Side-chain changes in a nanobody against a cupin domain protein

The target was a cupin type-2 domain-containing protein from Gammaproteobacteria. The site addressed by the binder, a 120-residue nanobody (VHH), was made up of several beta strands and the neighbouring loops.

Target sequence: MFNYTLYENLLEEIEIPRVGITSRPLYQGDKVRAVIFGFAENEEMTEHTASSPAIVQVLEGECIFTFDQEPRTMTPGSWAIMDAKMPHSIQATKPLKFLLHLLKDNQ

Starting nanobody sequence: QVQLVESGGGLVQAGGSLRLSCAASGFDFYKGSRAWFRRAPGKEREFVAYIRLRDGKAEYTDSVKGRFTISRDHAKNTVSLQMNSLRPEDTAVYYCAKIYWIRFQPGYYWGQGTRVTVSA

Here is the predicted structure of the unmutated complex.
Amino acid sequence: MFNYTLYENLLEEIEIPRVGITSRPLYQGDKVRAVIFGFAENEEMTEHTASSPAIVQVLEGECIFTFDQEPRTMTPGSWAIMDAKMPHSIQATKPLKFLLHLLKDNQ
Amino acid sequence: QVQLVESGGGLVQAGGSLRLSCAASGFDFYKGSRAWFRRAPGKEREFVAYIRLRDGKAEYTDSVKGRFTISRDHAKNTVSLQMNSLRPEDTAVYYCAKIYWIRFQPGYYWGQGTRVTVSA
């Protein structure tokens, strides 16, 4: 038996808030969790870690994503994968729609 | 360990002013945001004011716009709330808050609170 989940336009799944950061869960599976975020301009998700490897990508806008003290500008079409427990932060430099996949570890 | 310590509460007559202060330790003061919340007797904690530390952009709940001003002082690692034209309905315990993140999820660090009483 085969199943799928489809979002025809991810940009429609979240509204960027007037201030702050908001999120919407898109998918919750055994191996993957997907979340879309909306950042108002100049909002920052401050440095932290996640217990799972993560795929991060920008759908709309612009941010500085810092990978273990290494800042990188990300724009629509930017994609990265990072190791579990890597310190990271995200500062929106423009109103931002940002997609996250957490890759669950089954060891 | 993050600590947030509020000060400046007290008793004041309606129409008066108070300045609350929130000292923070254990963090980079130039990043993220701070907020003030308040809890009136018998009520839930409610948002009052927000400031983004990097650029000072502020937002307020409607009932305090024009009367309250949130500001930051990088040198002292403090955030302040200047409260003017105080009203009895501003009576509450005022809490400083810092948003933190783990696993791309938000959490709050709270101070102990400082009491503000506005008499008629």

The target's strands supplied nonpolar residues such as Phe37, Met45 and Leu100, along with the polar run of Asn42, Glu43 and Glu44. Its loops supplied Arg18 to Gly20, Thr46, and His48 to Ser51. Numbering ran sequentially along each chain and followed no antibody scheme. All structures and outcomes here were computed, and no affinity was measured. A script chose the changes, and each mutant was built on, and compared with, the best design so far.

The first mutant was R52K+F104V. Binder Arg52, in CDR2, had lain against target Asn42 and Glu43, with a salt bridge to Glu43 and a hydrogen bond to the Glu41 backbone. Binder Phe104, in CDR3, had filled a largely hydrophobic pocket of target Phe37, Met45, Ala50, Ala54, Met82, His88, Phe98, Leu100 and Leu102, its backbone hydrogen-bonded to His48. With both changes, the binder ended up with far worse predicted binding, and the starting design was kept. The mutant could not be placed reliably on the target. An underfilled pocket was a plausible cause, but the two changes could not be separated.

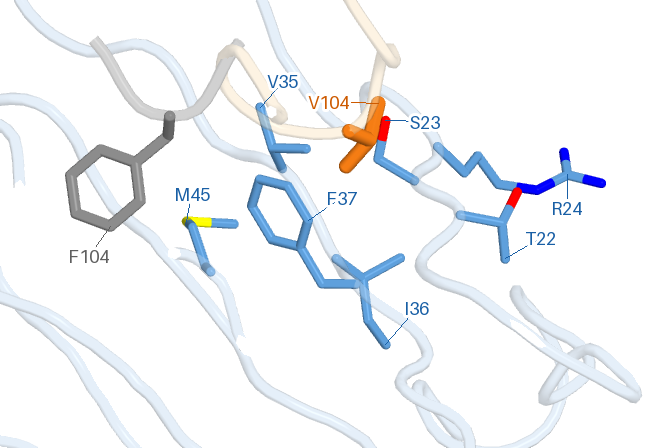
F104V is laid onto the earlier design's pose, with the old side chain gray, the new one orange, and target residues including Val35, Phe37 and Met45 blue. Here and below, any dashes link polar atoms that lie close in one sampled model; the description keeps to bonds found in a majority of the models.

R54S shortened binder Arg54, a CDR2 residue that had formed a salt bridge with target Glu44. Predicted engagement of the target persisted about unchanged, and the change was not kept. Ser54 made no steady contact, so the salt bridge seemed to have been worth little, as is common for ion pairs that compete with water.

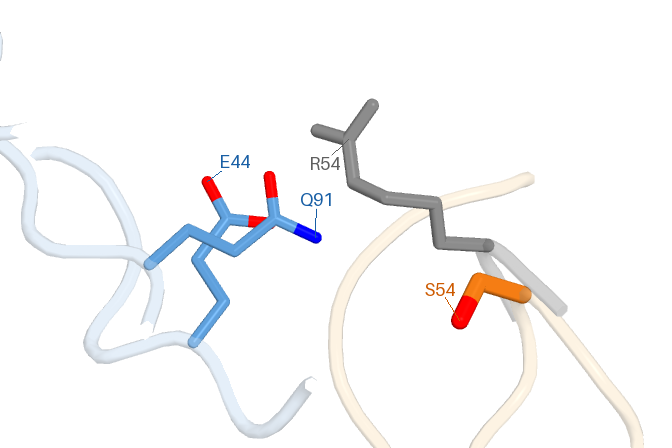
R54S is shown with target Glu44 and Gln91.

Y50N+R52H altered two CDR2 positions. Binder Tyr50 had rested on target Val19 and hydrogen-bonded to Glu43, while Arg52 had contacted target Glu41 to Glu43. Once these changes were in place, the binder was predicted to hold the target far more loosely, and both were dropped. No dependable pose emerged from which to read new contacts. The shorter side chains may have failed to reach Val19 and Glu43, though neither change could be blamed alone.

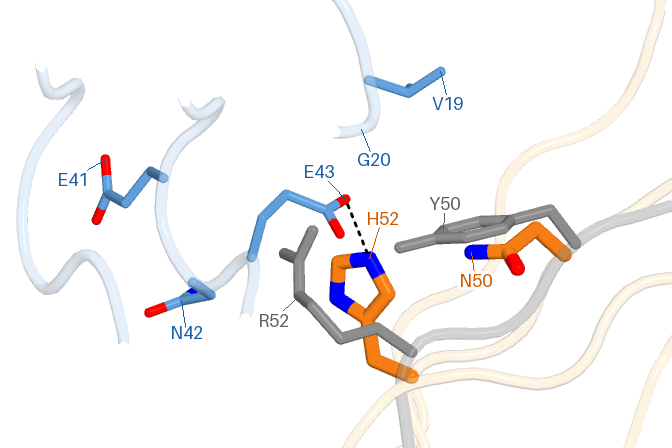
Y50N+R52H is shown with target Val19, Gly20, Glu41, Asn42 and Glu43.

W101Y exchanged one aromatic residue for another in CDR3, where binder Trp101 had sat against target Ile21, Met45 and His48. The mutant ended up binding about as well as before in the prediction, and Trp101 stayed. Tyr101 kept Met45 and His48 but lost Ile21, while binder Phe104 picked up target Ile90. A smaller ring apparently covered enough of this surface.

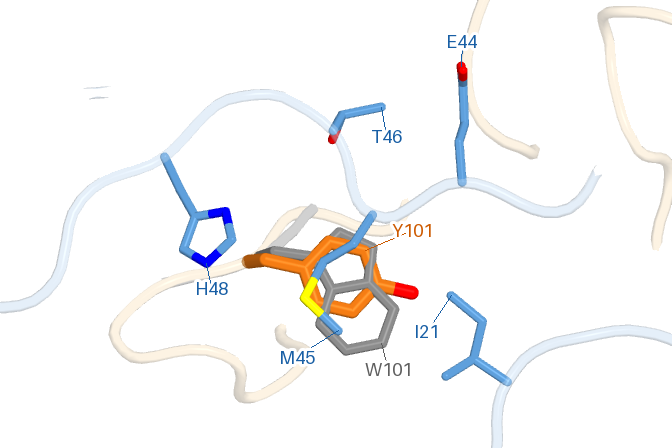
W101Y is shown with target Ile21, Met45, His48 and their neighbours.

K31Q removed the charge from binder Lys31 in CDR1, which had leaned on target Glu44. Computed engagement waned, so the lysine was retained. Gln31 only grazed target Glu44 and Thr46. A long, positive side chain probably suited the acidic Glu44 better than a shorter, neutral amide did. Binder Phe104 again gained target Ile90, which evidently did not compensate.

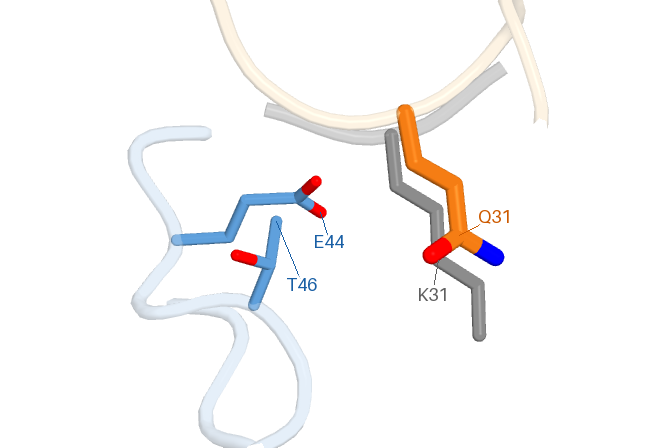
K31Q is shown with target Glu44 and Thr46.

R103D reversed a charge in CDR3. Binder Arg103 had made a backbone-to-backbone hydrogen bond with target Thr49, touched Ala50 and hydrogen-bonded to Ser51. Once aspartate was in place, the binder was predicted to bind more tightly, and this became the best design so far. Asp103 gave up the Ala50 contact, kept the bonds to Thr49 and Ser51, and added one to the Ser51 backbone. A short carboxylate is well suited to accepting hydrogen bonds from a backbone NH and a nearby hydroxyl, which likely explained the gain.

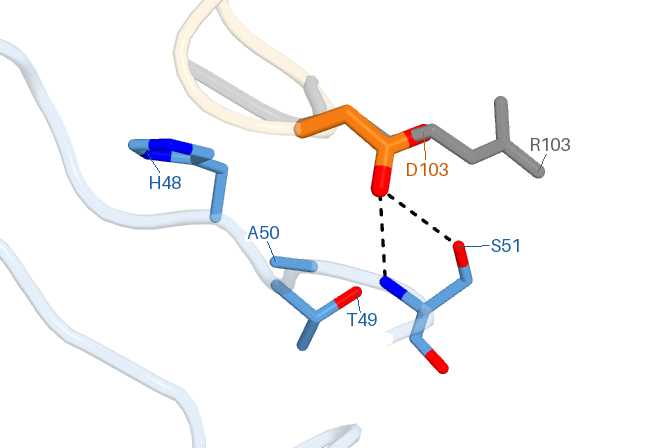
R103D is shown with target His48, Thr49, Ala50 and Ser51.

D103Y put an aromatic ring at the same position, in place of the aspartate bonded to target Thr49 and Ser51. The binder ended up with worse predicted binding, and Asp103 was carried forward. Tyr103 preserved the backbone bond to Thr49 and lay against Ala50 and Ser51, but the hydrogen bonds to Ser51 were gone. A close approach of like charges, binder Lys65 and target Arg18, also disappeared without rescuing the mutant. This target loop seemed to reward hydrogen bonding over bulk.

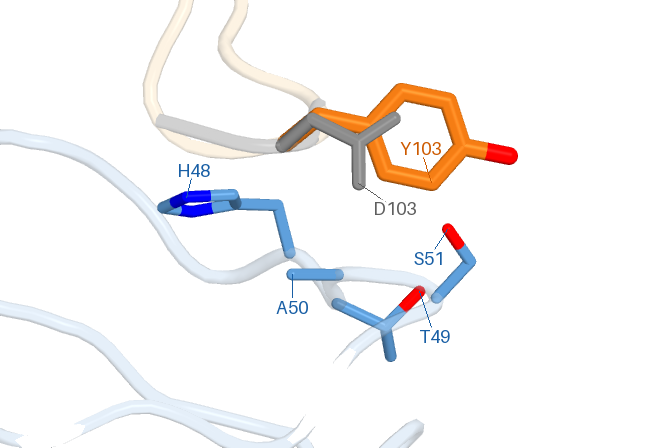
D103Y is shown with target His48, Thr49, Ala50 and Ser51.

Y50K replaced the CDR2 tyrosine that had spanned target Val19 and Glu43. Modelled engagement waned sharply, and the change was discarded. Lys50 merely brushed target Gly20 and formed no salt bridge with Glu43. Binder Lys57 also lost its contact with target Val19, and binder Glu59 its salt bridge to Arg18. The rigid ring and its hydroxyl had probably seated this face of CDR2 in a way that a flexible lysine could not.

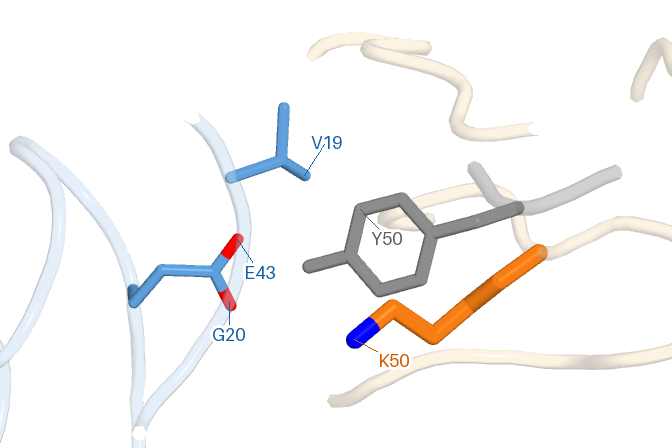
Y50K is shown with target Val19, Gly20 and Glu43.

E59D+I102H involved two loops. Binder Glu59 in CDR2 had paired with target Arg18 and touched Val19, while Ile102 in CDR3 had only skimmed target His48 and Thr49. Once both were changed, the binder was expected to bind about as before, and neither was kept. Asp59 reproduced the glutamate's contacts, His102 hydrogen-bonded to the Thr49 backbone, and binder Lys57 came close to the similarly charged Arg18. Either these effects were small or they offset one another.

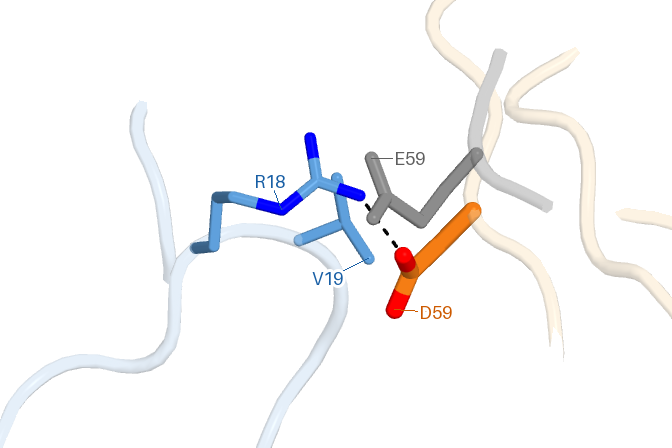
E59D is shown with target Arg18 and Val19.

R52L+K57A removed two positive charges from CDR2. Binder Arg52 had bonded to target Glu41 and Glu43 and touched Asn42, and Lys57 had rested on target Val19. The binder ended up binding better in the prediction, and both changes entered the best design so far. Leu52 still lay against Asn42 and Glu43 without the polar bonds, and Ala57 still touched Val19. Nearby, binder Tyr50 reached target Gly20, binder Asp55 hydrogen-bonded to Asn42, and the backbone of binder Ala58 bonded to Arg18, which no longer had Lys65 close by. CDR2 appeared to have settled more snugly, although this mutant alone could not assign the credit.

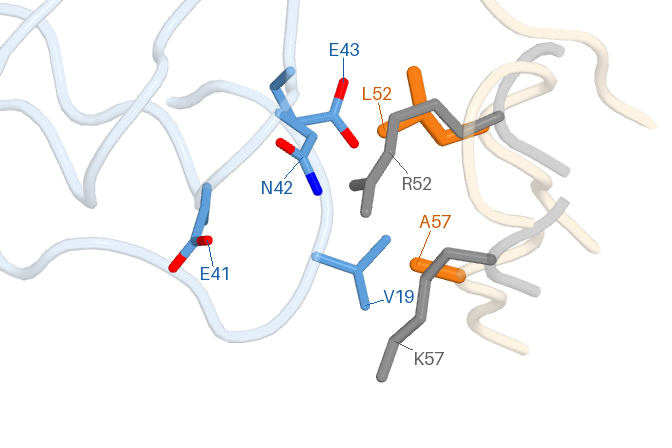
R52L+K57A is shown with target Val19, Glu41, Asn42 and Glu43.

F104V was then made by itself. The ring of binder Phe104 had occupied the target's hydrophobic pocket, by now touching Ile90 as well. Predicted engagement fell steeply, and phenylalanine was retained. Val104 reached only target Phe37 and Leu100, and the backbone hydrogen bond to His48 was lost. Being nonpolar was apparently not enough without the size to fill the cavity. This change could have sufficed to explain the result for R52K+F104V.

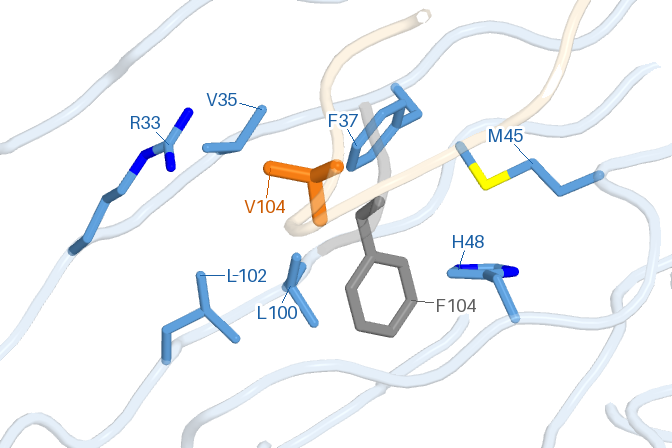
F104V is shown with target residues including Phe37, Met45, His48, Leu100 and Leu102.

R34M changed binder Arg34 in CDR1, which had no lasting contact with the target. Once methionine was in place, the binder was computed to bind more tightly, and the mutant became the best design so far. Met34 had no lasting contact either, so the contacts did not explain the gain. An indirect effect on the nanobody's own loops was possible.

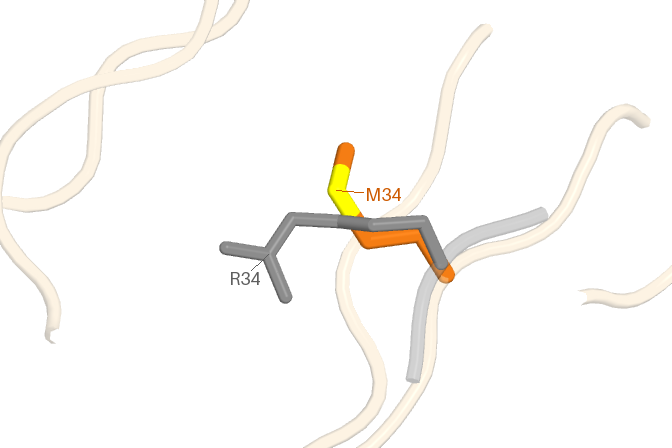
R34M is shown with no target residue close enough to be drawn.

Y30N, also in CDR1, replaced binder Tyr30, which had made only glancing contact with target Glu44. The binder ended up with about the same predicted binding, and Tyr30 stayed. Asn30 touched Glu44 just as lightly, suggesting that the ring had added little at this edge of the interface.

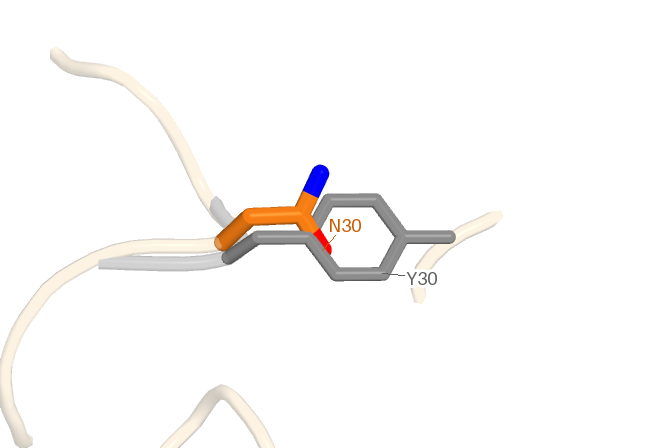
Y30N is shown with no target residue near enough to appear.

L52R restored arginine where binder Leu52 had lain against target Asn42 and Glu43. Computed engagement held about level, and leucine remained. Arg52 regained the salt bridge to Glu43 and the bond to the Glu41 backbone, while binder Asp55 lost its bond to Asn42, perhaps an even trade. This pointed to K57A as the likelier source of the gain from R52L+K57A, although the comparison was made with Met34 present.

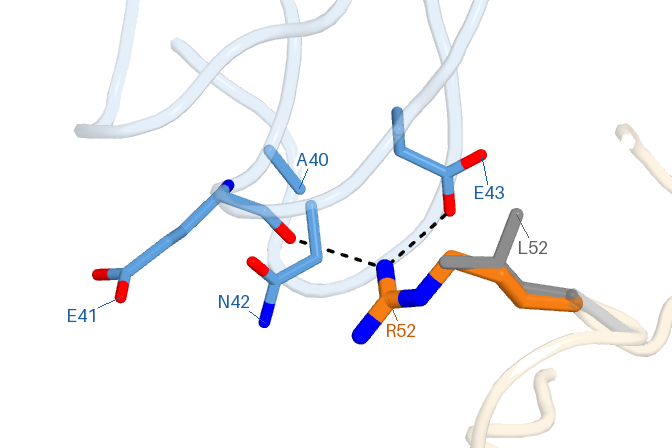
L52R is shown with target Ala40, Glu41, Asn42 and Glu43.

E59R reversed the charge of binder Glu59, which had formed a salt bridge with target Arg18 and touched Val19. Once the change was made, the binder was predicted to bind much as before, and Glu59 was kept. Arg59 lost the salt bridge but stayed against Val19 and hydrogen-bonded to its backbone. Glutamate, aspartate and arginine had all maintained the Val19 contact, so the ion pair appeared to be replaceable.

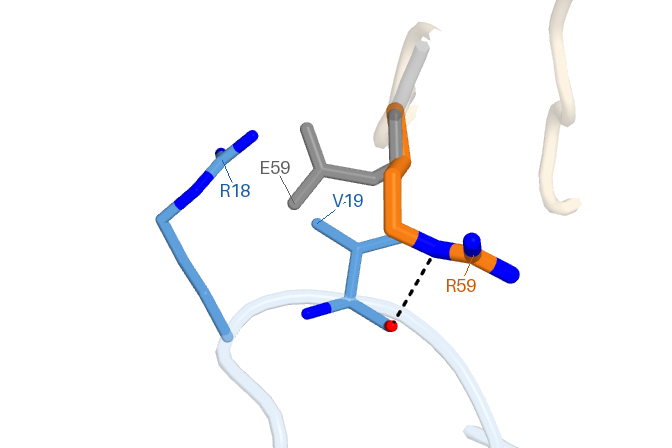
E59R is shown with target Arg18 and Val19.

A57L enlarged binder Ala57, whose methyl group had sat beside target Val19. The binder ended up binding worse in the model, and alanine was retained. Leu57 also touched Val19, so the contacts gave no clear cause. Since alanine had also replaced lysine in an improved mutant, a small side chain may have let CDR2 fit this target loop more comfortably.

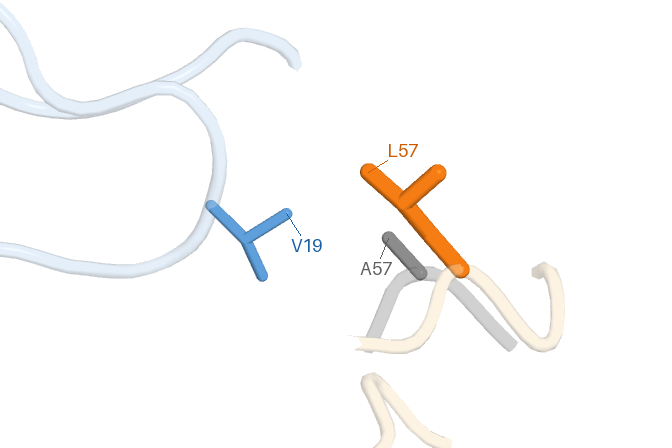
A57L is shown with target Val19.

R54Q returned to binder Arg54, which in this design only brushed target Gln91. Predicted engagement persisted essentially unchanged, and the change was not carried forward. Gln54 lay against target Asn42 and hydrogen-bonded to Gln91. Together with R54S, this suggested that polar contacts at this position could come and go with little net effect.

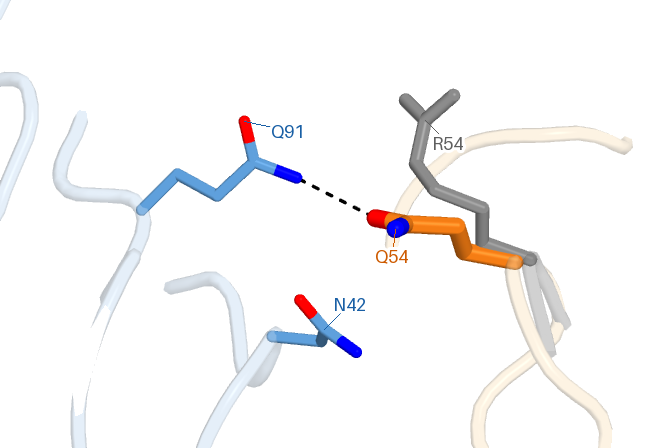
R54Q is shown with target Asn42 and Gln91.

The best design overall carried R34M+R52L+K57A+R103D. It was predicted to bind far better than the starting design, and its interface was modelled with confidence.

Final nanobody sequence: QVQLVESGGGLVQAGGSLRLSCAASGFDFYKGSMAWFRRAPGKEREFVAYILLRDGAAEYTDSVKGRFTISRDHAKNTVSLQMNSLRPEDTAVYYCAKIYWIDFQPGYYWGQGTRVTVSA

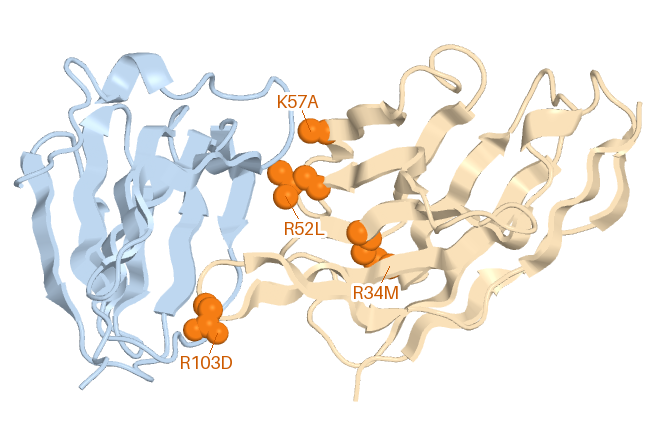
The whole final complex is shown with the target pale blue, the binder pale orange, and the side chains that differ from the start as orange spheres.

Taken together, the predictions favored a binder anchored by two aromatic residues. Phe104 in CDR3 filled the hydrophobic pocket around target Phe37, Met45, Phe98 and Leu100, and Tyr50 in CDR2 covered target Val19 and Gly20 while hydrogen-bonding to Glu43. Around these, they favored a short hydrogen-bond acceptor, aspartate, at binder position 103 facing target Ser51, and a small residue at 57 beside target Val19. They also preferred lysine to glutamine at 31 near target Glu44, though Lys31 was not among the final design's main contacts, and methionine to arginine at 34, for reasons the contacts did not reveal.

Binder position 101 accepted either tryptophan or tyrosine, and positions 30, 52, 54, 59 and 102 each tolerated at least one alternative, with the salt bridges from 52, 54 and 59 appearing dispensable. The changes to avoid, according to the predictions, were shrinking the pocket residue at 104 or removing the ring at 50 and, less severely, placing bulky side chains at 57 or 103.